The target is the NIF system FeS cluster assembly NifU C-terminal domain-containing protein.

Target sequence: MSDDDLVSKYAAEALESMKIEAKKRIEDVTDEVEEKRLQSLSLLKIVDSDDIVPALLSRLNEVRAALDGHGGGIELTSYEIVDSSNKTLNIVLDLTGACLSCGAAPGTLEGVKSDLESDDEISSVKFSSALLDTFDDLGREFILAHGKVEFVD

Starting minibinder sequence: SRKEAIKSYALRVLPLLTAQLYIHPDAEEARRRFEERFRQVVEGLLEMLREAGVDPEYARRFLERFYEQNIEEVEEREREERRRRR

A model of the two together, with the target as the first chain:
């Protein structure tokens, strides 16, 4: 049973409409050719290059609309290559911009984590504990109690 | 678990709502769209958070603060846009 089946009919219709609007916004403010180039890159090959942050952003779905709207973005704080049968990345991210002050942060962090962990080259996404200092008290308490994200450092 | 999935889903609605402020380039329209979307989903969000085990009064306060923060941001944009038109 999908998560969408757990929502009321009113909420499901509004949510789907908002997802479509967010996706359209992203298409309107990005260069399709550059986005396709970034999406085609191997994260493992470019993790130390200037392309890494744009490439990570290119893999985000609707949560990206909130990030771009705030003039915000992400920073790669650190990474570790996990040497298994298929090499992957464990990454630690920081967020930038005003999205942290708007109260959307719990859902934004979870969306970033979920979207990026769907890439075959990413094993885990965690966030810099410095982010906790940027939230207001209610937001910080909420994400620590109910968020499905981890903070490190 | 089902409760954690419901909670995750509810929280993922918040950035979609905030994105409404930036999808529409005109601040007055952005405000109307955000208010309309919030109204459409707020009761569903409260129900989902309640089902997920979040204290109902705590969830209400959190969503009220979220709403206030987004309104404050778009009101600042409206003021800036009016100043530029003069």
């Amino acid at each position: 049973m999908s998560d969408d089946d757990l929502v009321s009919k009113y909420a499901a219709e509004a949510l789907e409409s908002m997802k479509i609007e967010a996706k359209k916004r992203i298409e309107d403010v990005t260069d399709e050719v550059e986005e396709k180039r970034l999406q085609s890159l191997s994260l493992l090959k470019i993790v130390d290059s200037d392309d890494i942050v744009p490439a990570l952003l290119s893999r985000l779905n609707e949560v990206r609309a909130a990030l771009d709207g705030h003039g915000g973005g992400i920073e790669l704080t650190s990474y570790e290559i996990v040497d298994s049968s298929n090499k992957t990345l464990n990454i630690v991210l920081d967020l930038t911009g005003a999205c942290l002050s708007c109260g959307a942060a719990p859902g934004t962090l979870e969306g970033v984590k979920s979207d990026l962990e769907s890439d075959d080259e990413i094993s885990s996404v965690k966030f810099s504990s410095a982010l906790l200092d940027t939230f207001d008290d209610l937001g910080r308490e909420f994400i620590l109690a109910h968020g499905k994200v981890e903070f490190v450092d | 678990s089902r409760k954690e999935a419901i909670k995750s889903y509810a929280l993922r609605v918040l950035p979609l709502l905030t994105a409404q402020l930036y999808i529409h380039p005109d601040a007055e329209e952005a405000r109307r769209r955000f208010e309309e979307r919030f109204r459409q989903v707020v009761e569903g969000l409260l129900e989902m958070l309640r089902e997920a085990g979040v204290d109902p009064e705590y969830a209400r306060r959190f969503l009220e603060r979220f709403y206030e923060q987004n309104i404050e941001e778009v009101e600042e944009r409206e003021r800036e846009e009016r100043r530029r038109r003069r």

All structures and outcomes here are computed predictions, not experimental measurements.

## Candidate 1

Are the binder edits R12->Y, A19->F, Y22->H and E73->N a predicted gain, loss or neutral change against the template, the best design so far and initially the starting sequence?

Result: A large predicted loss. The binder can no longer be placed reliably. In the template's first helix, R12 forms salt bridges with target E62 and D115, and A19 fits against target A65 and A66. Lost charge or added bulk may be responsible.

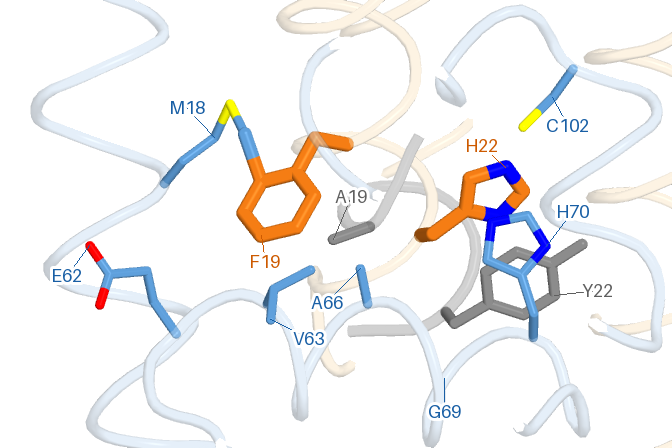
Y22->H and A19->F near target A66, G69 and H70, with old side chains gray, new ones orange and target residues blue. Each close-up shows one of several predicted models, with close polar atoms joined by dashes; the description keeps to bonds found in a majority of the models.

## Candidate 2

Is it correct to expect R37->H, V54->T, Q69->Y and N70->L to outperform the template in binding?

Result: No, predicted performance is far worse. In helix 3, binder Y69 reaches target L138 and F142 but gives up the hydrogen bonds to S101, G103 and D136. Binder L70 cannot keep the bond to target C102's backbone, and the pose shifts.

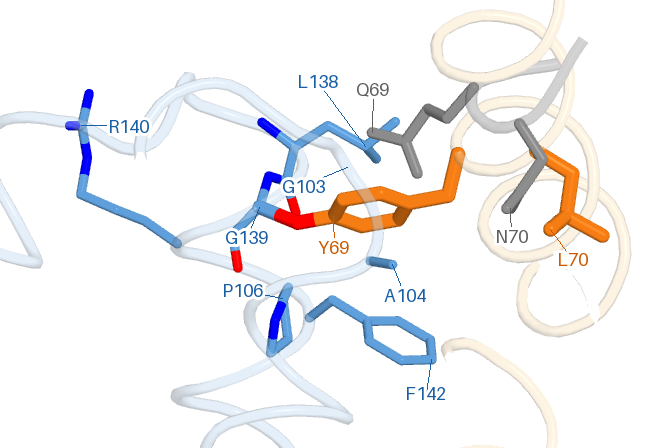
Q69->Y and N70->L near target G103, L138 and F142, with the old binder laid onto the new pose.

## Candidate 3

Does the variant with K7->L, S8->Y, Y22->Q and Q69->L retain less predicted affinity than the template?

Result: Yes, far less is predicted. Its placement is uncertain. Leucine side chains cannot reproduce the hydrogen bonds from binder K7 to target H146 or binder Q69 to target D136, which may contribute.

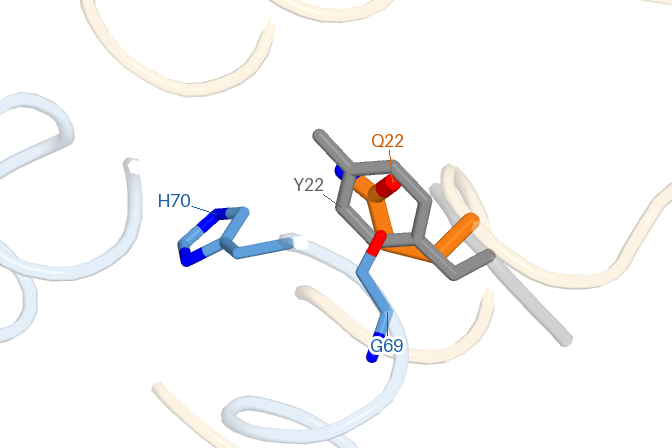
Y22->Q beside target G69 and H70, with the variant laid onto the template's pose.

## Candidate 4

Would you predict L11->R, L16->Q and A19->G to improve on the template?

Result: No, a large predicted step backward. Binder position 11 trades target P106 and F142 for H146 and a salt bridge with E110. Binder Q16 loses target L15 and K19, while binder G19 only grazes the surface. The pose shifts, suggesting that new polar bonds do not replace helix 1's nonpolar packing.

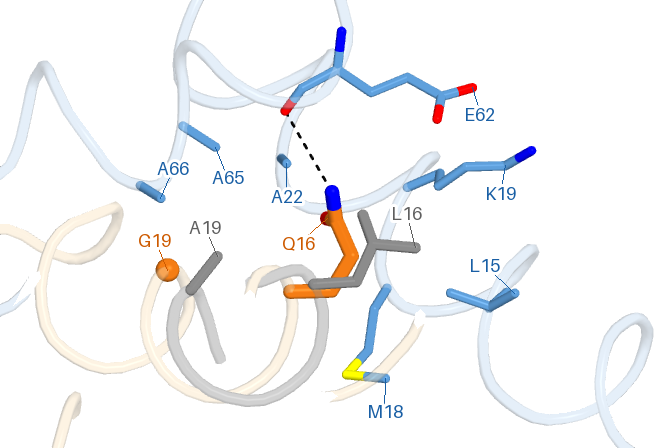
L16->Q and A19->G near target L15, M18, E62 and A66.

## Candidate 5

How would you label the predicted binding change from Y9->L, R12->N, Q20->Y and F62->Y: gain, loss or neutral?

Result: A large predicted loss against the template. Binder Y62, in helix 3, adds a hydrogen bond to target G103's backbone, and binder L9 and Y20 keep their partners. The likelier cost is binder N12, short and uncharged, which loses the salt bridges to target E62 and D115.

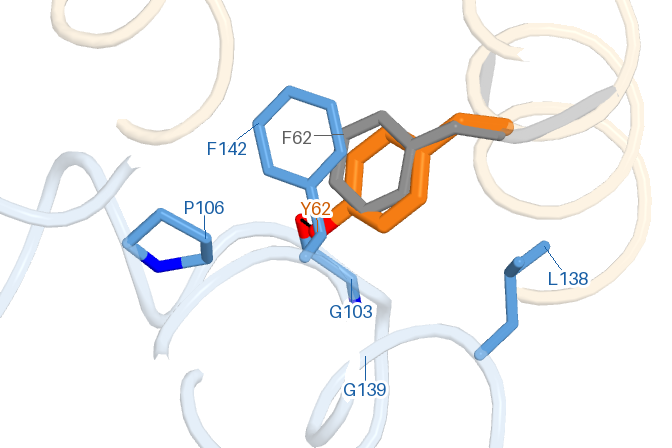
F62->Y among target G103, P106, L138 and F142.

## Candidate 6

Is it fair to say that L17->Y, A19->F, Q20->K and Q69->A beat the template in modelled binding?

Result: No, they fall far short in the model. No dependable arrangement emerges. Binder F19 may crowd target A65 and A66, and alanine at binder position 69 removes a hydrogen-bonding amide.

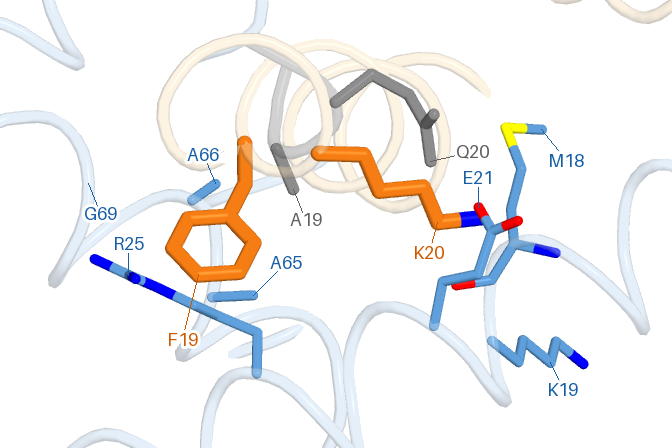
A19->F and Q20->K near target E21, A65 and A66, with the variant laid onto the template's pose.

## Candidate 7

Do S8->Y, R12->K and Y22->L leave less predicted affinity than the template has?

Result: Yes, much less is expected. With these helix 1 edits, the binding geometry is unresolved. Lysine keeps the charge at position 12, so charge alone seems insufficient, though tyrosine may also disrupt binder S8's hydrogen bond to target E110.

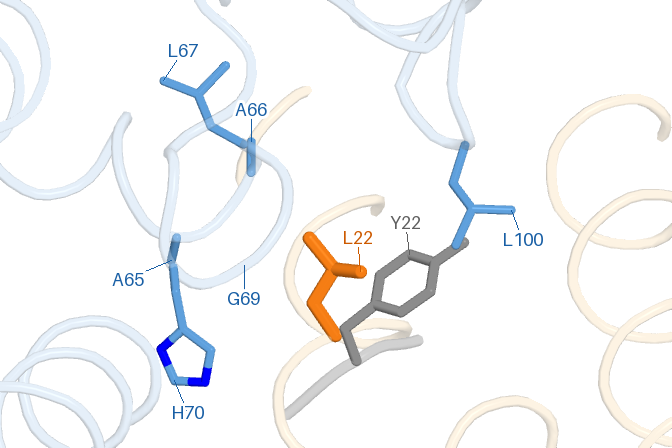
Y22->L near target A66, G69 and H70.

## Candidate 8

Can you tell whether R12->G, P15->M, Y22->P and R65->N are predicted to improve on the template?

Result: They are a major predicted setback. The binder adopts a different pose, without the salt bridges of its R12 and R65. Glycine and proline both tend to destabilize helices, so helix 1 itself may suffer.

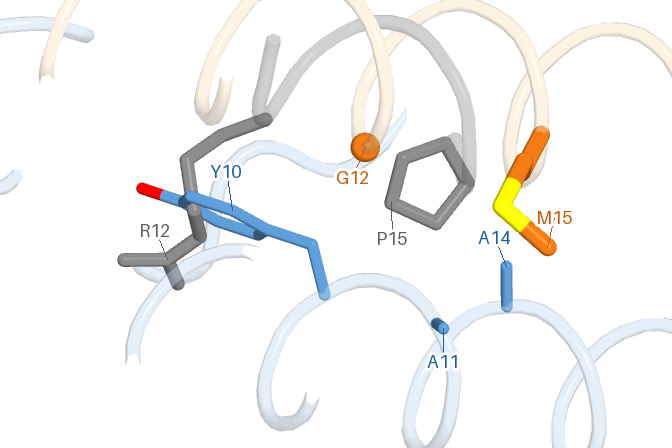
P15->M and R12->G near target Y10, A11 and A14, with the old binder laid onto the new pose.

## Candidate 9

Do E4->K, L16->P and Q69->E make a predicted gain, loss or tie against the template?

Result: A heavy predicted loss. The model cannot settle on a placement. Binder L16 normally lies against target L15, M18, K19 and E62, and proline probably sacrifices that packing while distorting helix 1.

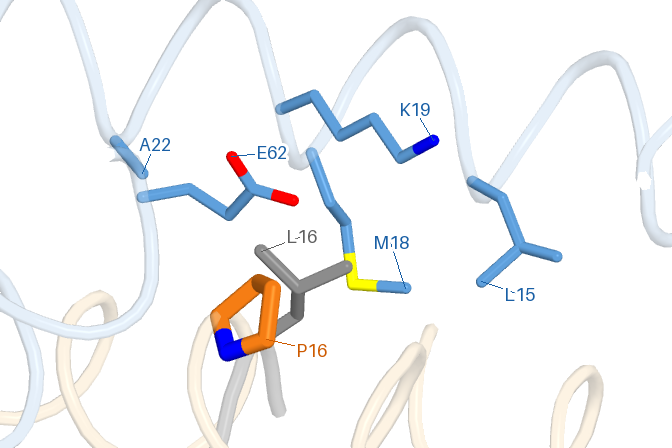
L16->P near target L15, M18, K19 and E62, with the variant laid onto the template's pose.

## Candidate 10

Is it correct to predict that V13->N, R33->K, L49->K and N70->Y outperform the template?

Result: No, they are predicted to do far worse. The complex is too uncertain to show why. Polar asparagine may suit target L15 less than binder V13 does, and tyrosine may break binder N70's bond to target C102.

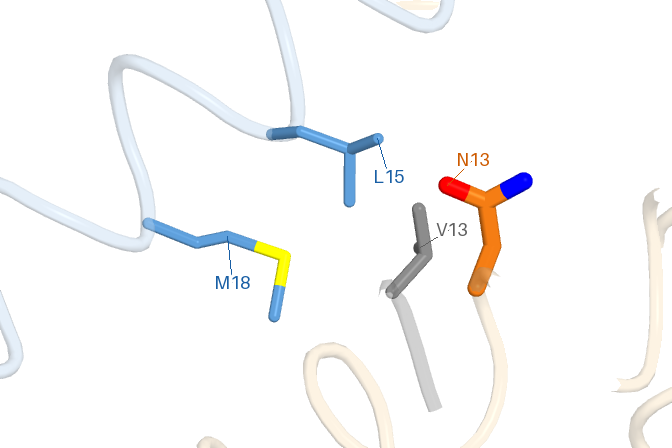
V13->N beside target L15 and M18.

## Candidate 11

With A19->I, Q20->E, Y58->F and N70->E, is computed affinity lower than the template's?

Result: No, it is computed to be about the same. Binder I19 keeps target A65 and A66 and adds A22, so some extra bulk fits here. Binder E20, however, puts a negative charge near target E21. Gains and costs may cancel, and the template stays unchanged.

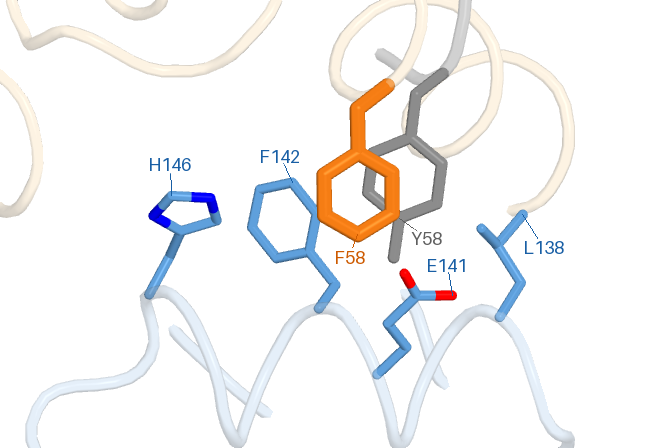
Y58->F against target L138, E141, F142 and H146.

## Candidate 12

Would you expect T18->H, R37->Y and Y58->F to improve on the template?

Result: Yes, a predicted improvement. In helix 2, binder Y37 exchanges a salt bridge with target E21 for a hydrogen bond and lies across target A14, S17, M18 and E21. Binder H18 adds contact with target A104, while binder F58 keeps its packing without the hydroxyl. Broader packing plausibly helps, though no edit is isolated. All three enter the template.

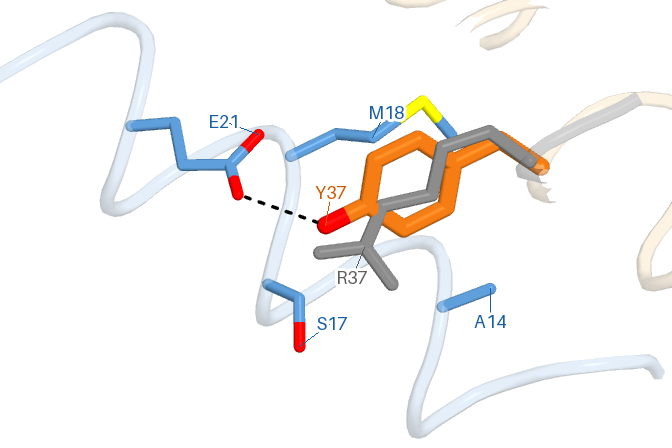
R37->Y against target A14, S17, M18 and E21.

## Candidate 13

Against this template, are R2->N, R12->Y and L49->R a predicted gain, loss or neutral change?

Result: A predicted loss. Binder position 12 moves from target G111 to K19, and binder R49, in helix 2, brings a charge against nonpolar target F142, perhaps unfavorably. This template's R12 has no steady salt bridge, so losing one cannot explain the outcome.

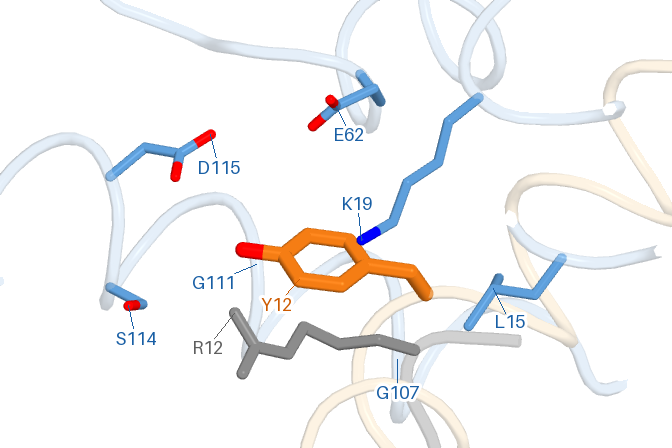
R12->Y near target K19, E62, G111 and D115.

## Candidate 14

Is it accurate to say that H18->N, Y22->Q, R33->H and F66->H surpass the template in predicted binding?

Result: No, predicted binding is far poorer. No trustworthy pose is found. Histidine probably cannot maintain binder R33's salt bridge to target E21, and may cover target G103 and A104 less well than binder F66.

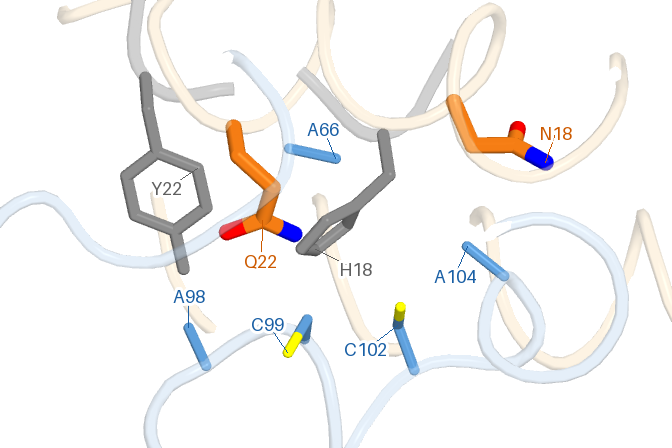
H18->N and Y22->Q near target A66, C102 and A104, with the variant laid onto the template's pose.

## Candidate 15

Does the variant with H18->N, Y37->R and V54->I hold less modelled affinity than the template?

Result: No, about the same in the model. Binder R37 restores the salt bridge to target E21, binder N18 loses target A104, and I54 in the binder's loop adds target F142. Neither H18 nor Y37 appears indispensable, but the template keeps both.

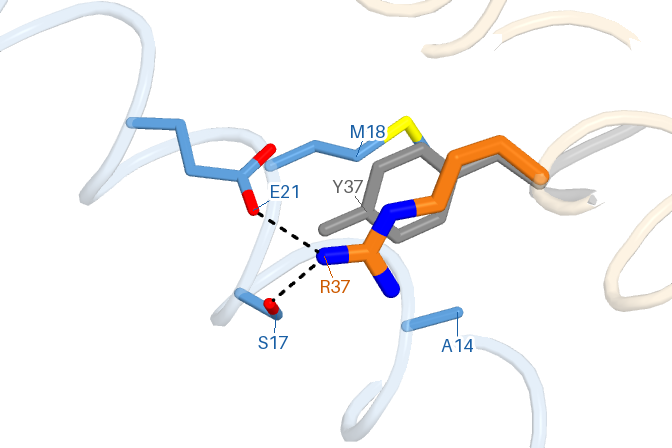
Y37->R beside target A14, S17, M18 and E21.

## Candidate 16

Are L17->R, G44->Q and F62->K predicted to be an improvement on the template?

Result: No, a large predicted step back. The binder's position becomes unclear. Its L17 normally touches target M18, and its F62 meets target P106, L138, G139 and F142. Burying charges against these nonpolar surfaces is probably costly.

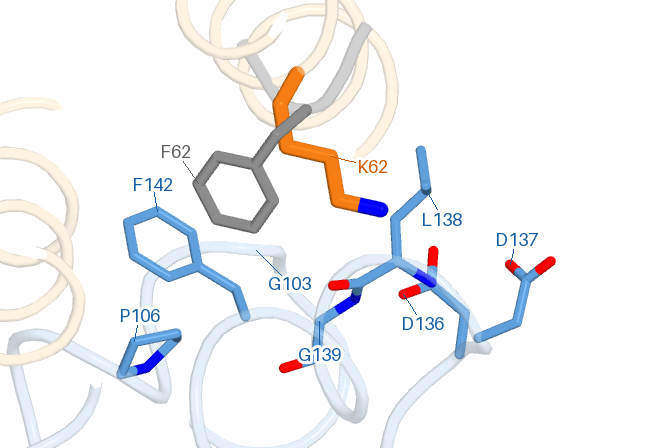
F62->K near target P106, L138 and F142, with the variant laid onto the template's pose.

## Candidate 17

Which predicted label fits K7->R, V13->I, P15->M and Y22->A against the template: gain, loss or neutral?

Result: A predicted gain. Along helix 1, binder R7 adds a salt bridge to target E110, and binder I13 and A22 settle against target L15 and G69, respectively. Binder M15 keeps target V63, G107 and T108 and adds A66. Replacing proline may also steady the helix, although the same edit does not rescue candidate 8. The edits share the credit, and all carry forward.

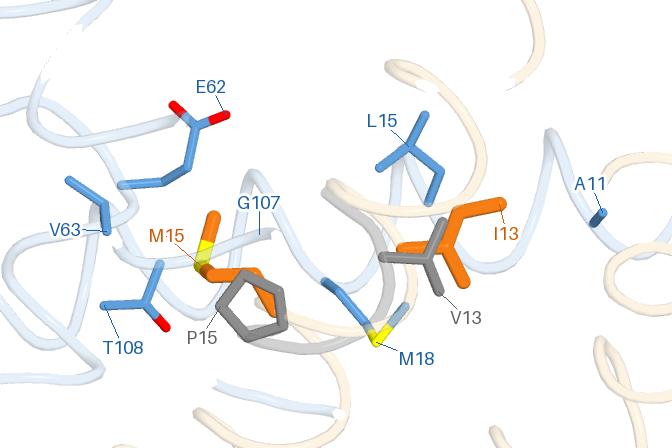
P15->M and V13->I near target L15, V63, G107 and T108.

## What the predictions favor

The best design combines the edits of candidates 12 and 17, and is predicted to bind far better than the start.

Final sequence: SRKEAIRSYALRILMLLHAQLAIHPDAEEARRRFEEYFRQVVEGLLEMLREAGVDPEFARRFLERFYEQNIEEVEEREREERRRRR

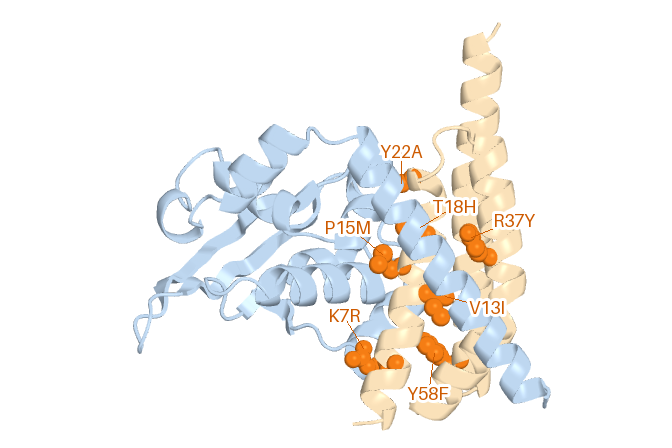
The final complex, with the target pale blue, the binder pale orange and side chains that differ from the start as orange spheres.

The predictions favor a nonpolar face on binder helix 1: I13, L16 and L17 against target L15 and M18, binder L11 against target P106 and F142, and binder M15 and A19 around target A66. In helix 3, they favor aromatic F58, F62 and F66 over target G103, A104, L138 and F142.

Around this core, they favor polar partners: binder R7, R12 and R65 for target E110, E62 and D136, respectively, and binder Q69 for the target's C102 loop. Target E21 is met by binder Q20, R33 and either tyrosine or arginine at 37.

Because edits come in groups, the warnings are tentative. The predictions disfavor replacing binder R12 or Q69, putting charged or polar residues at 11, 16, 17 or 62, placing phenylalanine at 19, and adding glycine or proline to helix 1.